User: Which surface does this binder cover? The target is a TapY2 family type IVa secretion system protein from Thalassotalea, possibly a single domain of it.

Target: MVIRTLICLTALFCSTNALAAQKQEMKCYVKDATGVDGIYLINSLQARIPYLKTDLVGKKFTKGLAKNRRIEQVVECVKETDEFDNVIARQLDRQTLR

Starting binder, an 82-residue minibinder: GDLVEVFFDDGGLEPPDFVAEASSTREIFRAIAREIKRIDPSVTRAVFDATVYQYALVNGRPRFIAERLYTLRLDGDRVRPQ

Structure prediction before any mutation:
């Protein structure tokens, strides 16, 4: 009885962890405080997708020519396979290498 | 093609590990594979991260387009997404 219960709880726990660990490739149109914009591509945990617009605010561009910039605003996030509604985001998305 | 800056390390203000010109992700991965072989020819299998910053050149000046973190696998001479 106890061993069966533990196996069932383990199976439910593993299933919950598998769903929480699932990732979805997302793309977000972002801006810094100076108005510089770009596409931020992230392989997001499924559970965090509803919070991307908040989670990304404050992230630093600490490397390269973009260094010392922070994401000030997340304008729009969509699945990598979807089209942005924002016209400028669509233009930048078409320029993003794939 | 576009200018790409590639960082293997998560460090702050350091210069990129290398810079390349690329017109596709396939060309980016090829450039990464070539750079790993240049640094250490003995490496044939690895799993690693690379952050790539992409810029278009507009009137000779870089315009930021996109940032992407890749989790990649080296297998022989090829680099692919993990």
């Amino acid at each position: 009885m106890v061993i069966r219960t533990l196996i069932c709880l383990t199976a439910l726990f593993c299933s919950t962890n598998a769903l929480a660990a699932q990732k979805q490739e997302m793309k977000c149109y972002v801006k810094d405080a100076t108005g510089v914009d770009g596409i931020y591509l992230i392989n997001s945990l499924q559970a965090r997708i509803p919070y991307l617009k908040t989670d990304l605010v404050g992230k630093k561009f600490t490397k390269g020519l973009a260094k010392n910039r922070r994401i000030e605003q997340v304008v729009e996030c969509v699945k990598e396979t979807d089209e942005f509604d924002n016209v400028i985001a669509r233009q930048l998305d078409r320029q993003t290498l794939r | 093609g576009d200018l790409v800056e590639v960082f293997f390390d998560d460090g702050g203000l350091e210069p990129p590990d290398f810079v390349a010109e690329a017109s596709s992700t396939r060309e980016i991965f090829r450039a990464i594979a070539r750079e790993i072989k240049r640094i250490d020819p003995s490496v044939t299998r690895a799993v690693f991260d690379a952050t790539v910053y992409q810029y278009a050149l507009v009137n000779g000046r870089p315009r930021f387009i996109a940032e992407r973190l890749y989790t990649l696998r080296l297998d022989g001479d090829r680099v692919r997404p993990q």

Model: It covers the target's strand around Ile39 to Leu41, its Phe61 to Ala66 loop and its tail, Gln95 to Arg98. The binder's fourth strand pairs with that target strand. All structures and outcomes here are computed, not measured.

User: Summarise the effect of the binder edits p.Glu5Met, p.Ala22Val and p.Ala56Ser.

Model: Reduced predicted binding, so the starting design remains the current lead. On the first strand, Glu5 hydrogen-bonds to the backbone of target Leu65. Methionine cannot, which may loosen that loop. The other two positions only graze the target, before and after.

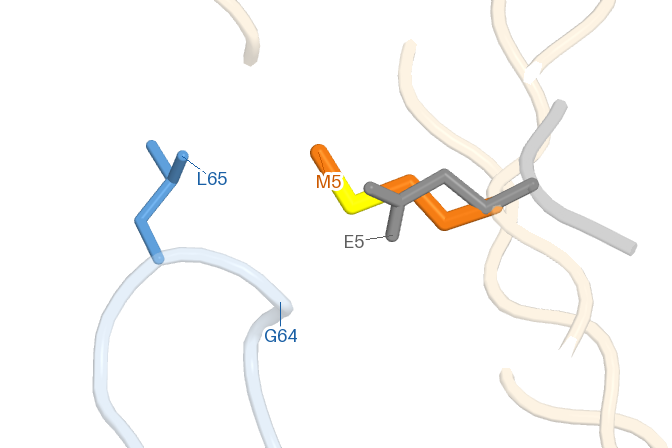
Binder edit p.Glu5Met beside target Gly64 and Leu65, with the old side chain gray, the new orange and target residues blue. Here and below, any dashes link polar atoms that lie close in one sampled model; some don't hold up in repeat predictions, and the text doesn't count them.

User: How would binding shift with p.Val19Ser and p.Tyr53Asn?

Model: It is predicted to strengthen, and this design becomes the current lead. Position 19 makes no lasting contact, and third-strand Asn53 only brushes target Lys63 and Ala66, where tyrosine packed. Binder Leu69 now meets target Tyr40 and pairs with Leu41, perhaps extending the shared sheet.

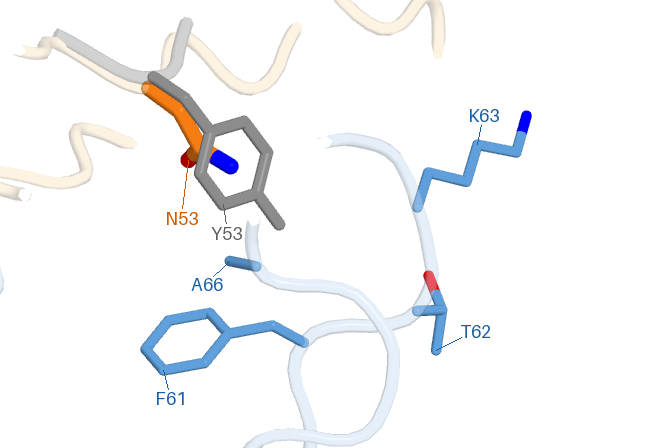
p.Tyr53Asn near target Lys63 and Ala66.

User: Should p.Ser24Ala, p.Arg63Phe and p.Glu67Arg be carried forward?

Model: No; predicted binding falls sharply, with no reliable placement of the binder. In the current lead, Arg63 hydrogen-bonds to target Gln95, and Glu67 lies against target Tyr40 and Phe61. Losing that bond or reversing the charge at 67 could be responsible.

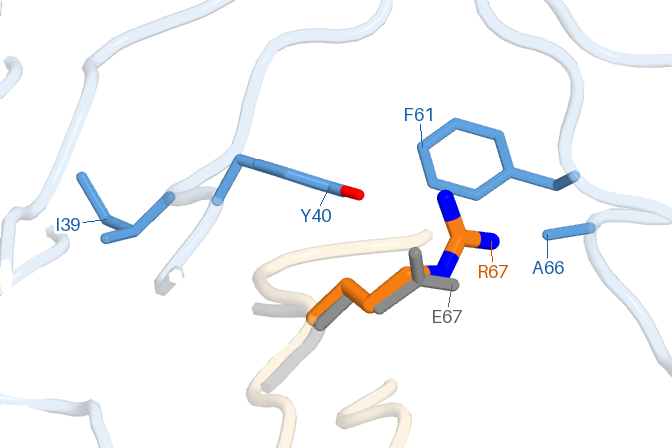
p.Glu67Arg overlaid on the earlier pose, near target Tyr40 and Phe61.

User: True or false: p.Ile65Leu with p.Ala66Met would outperform the current lead.

Model: False; it is predicted to fall far short. Leu65 keeps isoleucine's contacts, while Met66 reaches beyond target Ile39 and Thr96 to Leu41 and Arg98. Binder Leu69 loses its backbone pairing, so the extra bulk may pry the strands apart.

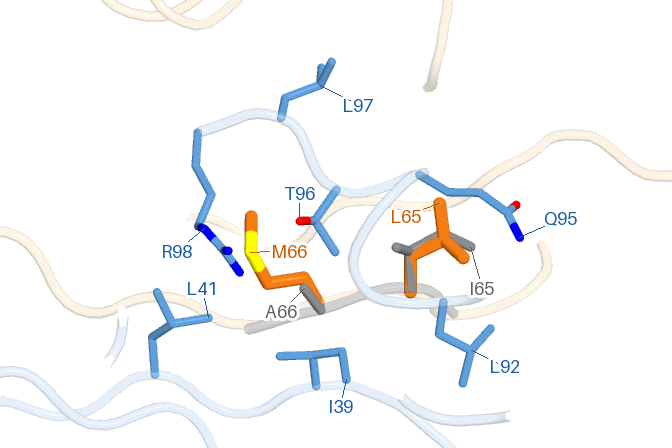
p.Ile65Leu and p.Ala66Met among target Ile39, Leu41, Gln95 and Thr96.

User: Weaker or stronger with p.Phe64Glu and p.Leu69Ile?

Model: Much weaker, by prediction. Phe64 rests on target Gly38 and Phe61, whereas glutamate moves to Thr62. Ile69 loses leucine's packing and its backbone bond to target Leu41. Both ends of the paired strand seem to loosen.

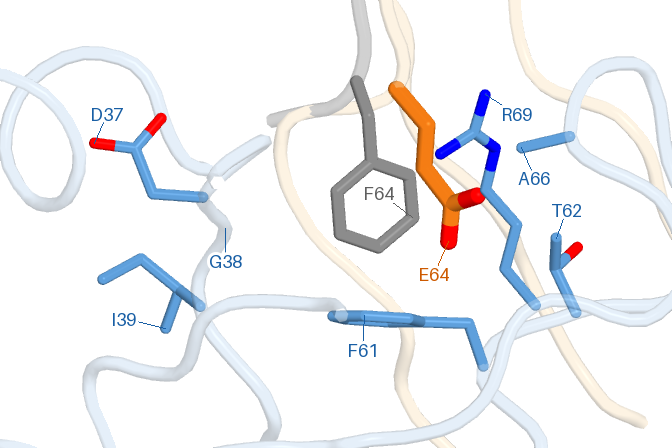
p.Phe64Glu near target Gly38, Phe61 and Thr62.

User: Suppose p.Ala50Val and p.Thr71Ser were present. Would binding be poorer?

Model: No, about the same is predicted, and the current lead stays. Neither strand position steadily touches the target. Binder Leu69 loses its backbone bond here too, so that bond alone seems dispensable.

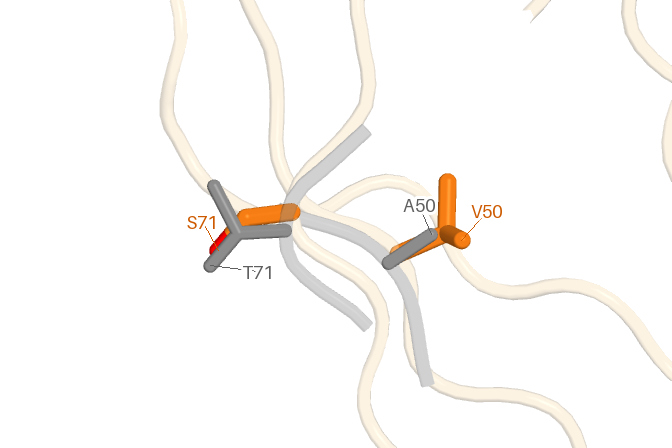
p.Ala50Val and p.Thr71Ser, with no target residue close enough to draw.

User: What is the consequence of p.Phe64Met with p.Ile65His?

Model: Greatly reduced predicted binding. Met64 keeps target Phe61 but loses Gly38. His65 adds hydrogen bonds to target Leu92 and Thr96, yet these may not make up for losing a flat ring and a strand-favoring isoleucine.

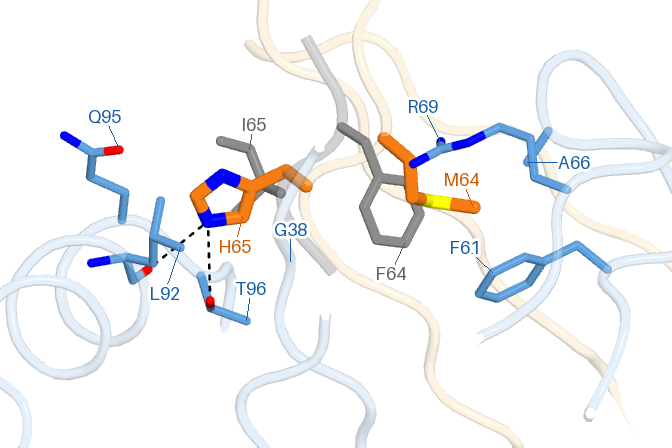
p.Ile65His and p.Phe64Met near target Gly38, Phe61, Leu92 and Thr96.

User: How would binding change with p.Ile65Arg and p.Glu67Phe?

Model: It is expected to weaken greatly, and no convincing complex forms. Ile65 and Glu67 make backbone bonds to target Ile39, and Glu67 also to Leu41. Larger side chains may obstruct that pairing.

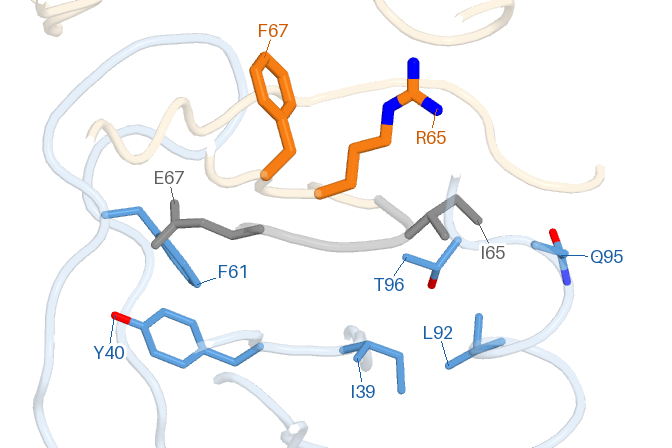
p.Glu67Phe and p.Ile65Arg overlaid on the earlier pose, near target Ile39, Tyr40 and Gln95.

User: Are p.Gln54His and p.Leu69Lys worth keeping?

Model: No; they badly undermine predicted binding. Third-strand His54 still touches the target's tail but lacks glutamine's hydrogen bonds to the Gln95 and Leu97 backbone. Charged Lys69 only skims target Tyr40 and Leu41. Either loss could matter.

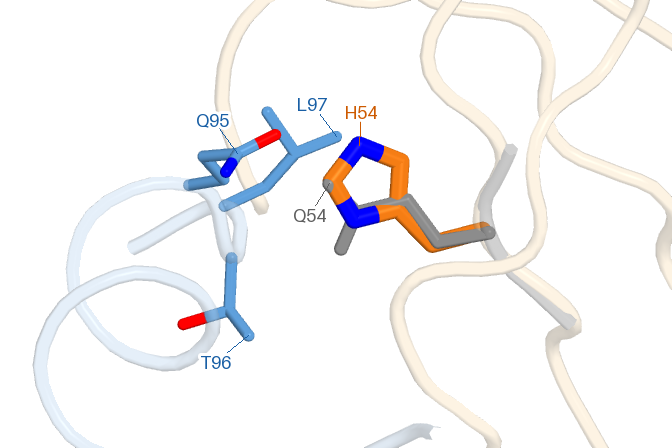
p.Gln54His beside target Gln95, Thr96 and Leu97.

User: True or false: p.Phe29Leu, p.Tyr55Phe and p.Ala56Gln together would beat the current lead.

Model: True, by prediction, and this design becomes the current lead. Phe55 still packs against target Leu65, though without tyrosine's hydrogen bond to Ala66. Gln56 reaches target Gln95, which alanine does not, and binder Asp2 now meets target Leu97. Helix position 29 makes no steady contact. Better coverage of the tail may help, but no edit is isolated.

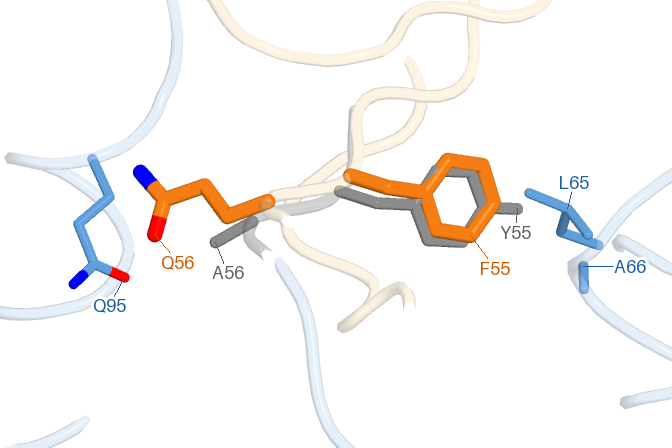
p.Tyr55Phe and p.Ala56Gln near target Leu65, Ala66 and Gln95.

User: Weaker or stronger with p.Asp2Leu and p.Ser23Pro?

Model: Far weaker, in the prediction. Leu2 retreats from target Leu97, and binder Thr25 stops packing against target Arg98. Proline may distort the loop leading into the binder's helix.

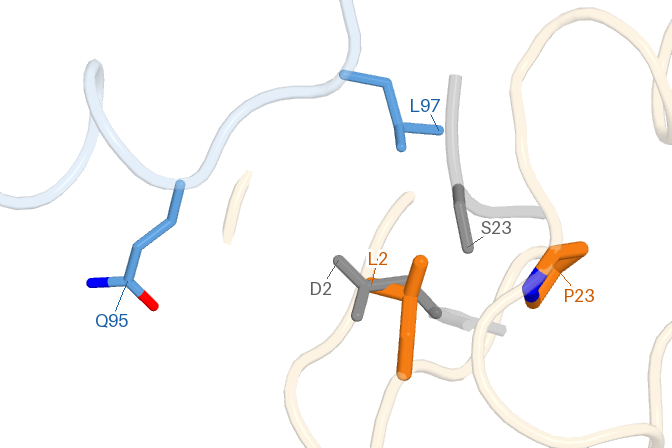
p.Asp2Leu and p.Ser23Pro near target Gln95 and Leu97.

User: Suppose the binder had p.Ile65Tyr and p.Glu67Gly. Would it bind less well?

Model: Yes, far less well by prediction, with no dependable pose. Tyrosine may crowd target Gln95, while glycine gives up the packing against target Tyr40 and Phe61 and makes the strand floppier.

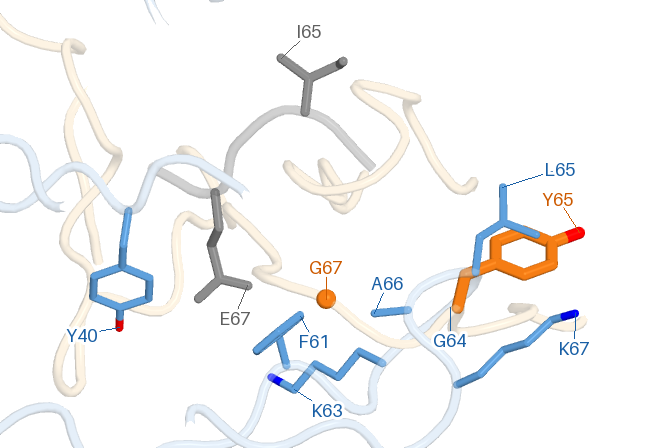
p.Ile65Tyr and p.Glu67Gly overlaid on the earlier pose, near target Tyr40 and Phe61.

User: Sum up p.Phe7Ile, p.Leu13Ile and p.Glu67Lys.

Model: Sharply reduced predicted binding. Ile7 and Lys67 keep their predecessors' contacts, loop position 13 stays marginal, and binder Leu69 leaves target Tyr40. That explains little, though a positive charge may sit poorly near the target's lysine-rich loop.

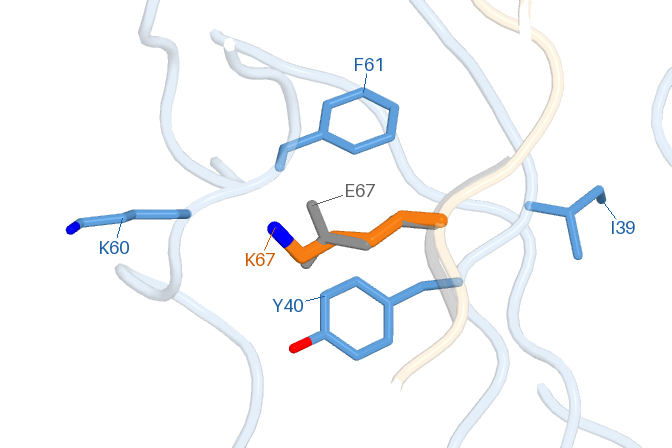
p.Glu67Lys near target Tyr40, Lys60 and Phe61.

User: Which way would p.Phe7Trp, p.Glu14Asp and p.Arg68Phe move binding?

Model: It is predicted to weaken. Trp7 shifts from target Lys63 to Thr62 and Gly64, while Asp14 gains a backbone contact at target Gly64. Phe68 keeps target Leu41 but forfeits arginine's salt bridge with target Glu25, a plausible cost.

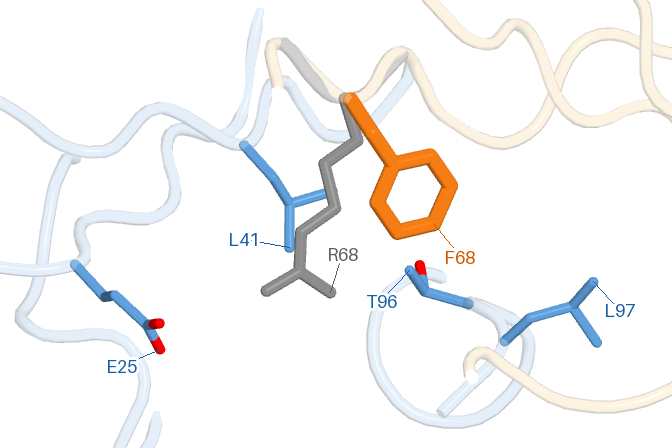
p.Arg68Phe near target Glu25, Leu41 and Thr96.

User: Should p.Gln54Leu and p.Phe64Leu go forward?

Model: No; predicted binding drops steeply and the binder's position becomes uncertain. Leu54's side chain cannot hydrogen-bond to the target's tail, and Leu64 offers target Gly38 and Phe61 no ring. Two anchors may be weakened at once.

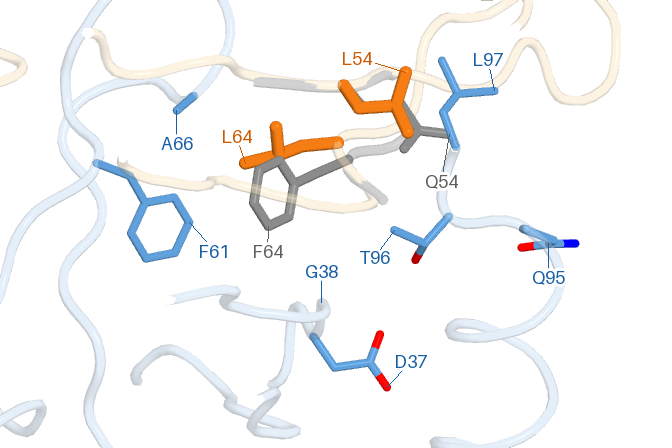
p.Gln54Leu and p.Phe64Leu overlaid on the earlier pose, near target Gly38, Phe61, Gln95 and Leu97.

User: True or false: p.Glu67Arg with p.Arg68Gly would outdo the current lead.

Model: False; it is predicted to do far worse, without a credible pose. The charge at 67 is reversed again, and Gly68 can neither pack against target Leu41 nor bridge to target Glu25.

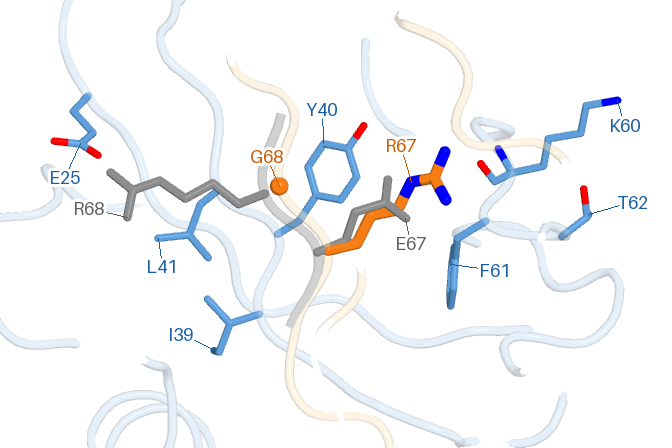
p.Glu67Arg and p.Arg68Gly overlaid on the earlier pose, near target Glu25, Tyr40 and Leu41.

User: Weaker or stronger with p.Phe7Leu, p.Arg63Glu and p.Phe64Leu?

Model: Weaker, by prediction. Leu7 keeps target Lys63, Glu63 loses arginine's light touch on the target's helix, and Leu64 trades target Gly38 for Arg69. This milder result with Leu64 hints that p.Gln54Leu contributes to the earlier steep drop.

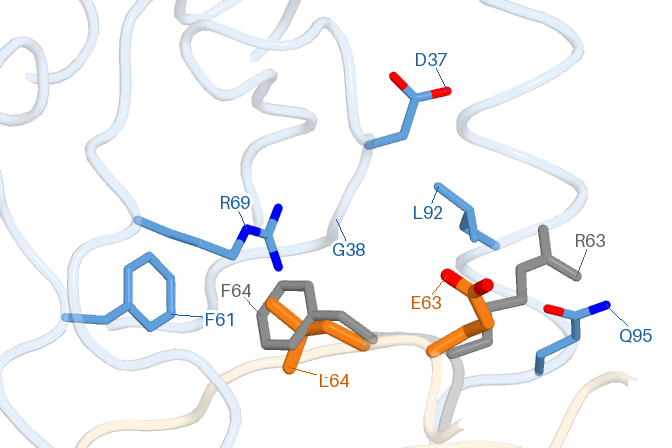
p.Phe64Leu and p.Arg63Glu near target Gly38, Phe61, Arg69 and Gln95.

User: Suppose p.Ser23Leu and p.Thr25Arg were added. Would binding suffer?

Model: Yes, it is predicted to be poorer. Leu23 still only grazes target Leu97, and Arg25 keeps threonine's contacts with target Arg98. Contacts elsewhere come and go without a clear explanation, though the two arginines may repel.

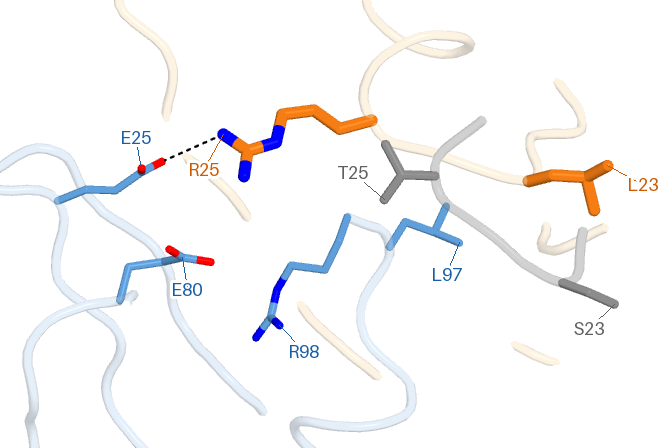
p.Thr25Arg and p.Ser23Leu near target Leu97 and Arg98.

User: Summarise p.Phe7Tyr, p.Ser19Leu and p.Leu69Asp.

Model: Greatly reduced predicted binding. Tyr7 adds a hydrogen bond to target Gly64, and position 19 stays out of contact. Asp69 bonds to target Tyr40 and Lys59 but loses leucine's packing and strand pairing. Polar contacts seem a poor substitute there.

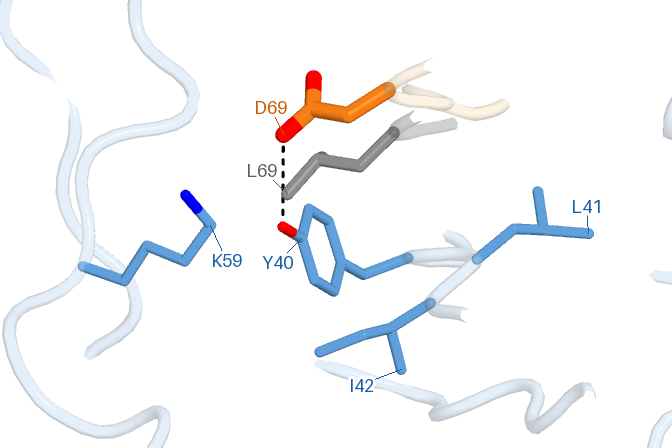
p.Leu69Asp near target Tyr40, Leu41 and Lys59.

User: Which design is best overall?

Model: The one carrying p.Val19Ser, p.Phe29Leu, p.Tyr53Asn, p.Tyr55Phe and p.Ala56Gln. It is predicted to bind far better than the start, with a confidently modelled interface.

Final binder: GDLVEVFFDDGGLEPPDFSAEASSTREILRAIAREIKRIDPSVTRAVFDATVNQFQLVNGRPRFIAERLYTLRLDGDRVRPQ

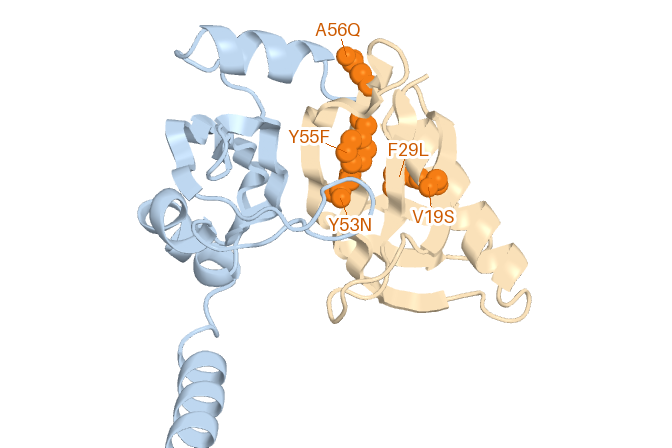
The final complex, with the target pale blue, the binder pale orange and changed side chains as orange spheres.

User: What does this target want from a binder?

Model: The predictions favor an intact fourth strand, although edits come in groups, so individual preferences are inferred. That means aromatic Phe64 over target Gly38 and Phe61, branched Ile65 and small Ala66 along target Ile39, and acidic Glu67 against target Tyr40. Positive Arg68 meets target Glu25, and nonpolar Leu69 rests on target Tyr40.

On one flank, they favor Gln54's amide and Thr25's backbone bonding to the target's tail, with Gln56 and Asp2 alongside. On the other, Glu5 and nonpolar Phe55 hold target Leu65, while Phe7 and Asp10 meet target Lys63.

They disfavor extra bulk at binder positions 65 and 66, positive charge at 67, either charge at 69, and losing the ring at 64 or the amide at 54. Extra contacts alone do not ensure better predicted binding.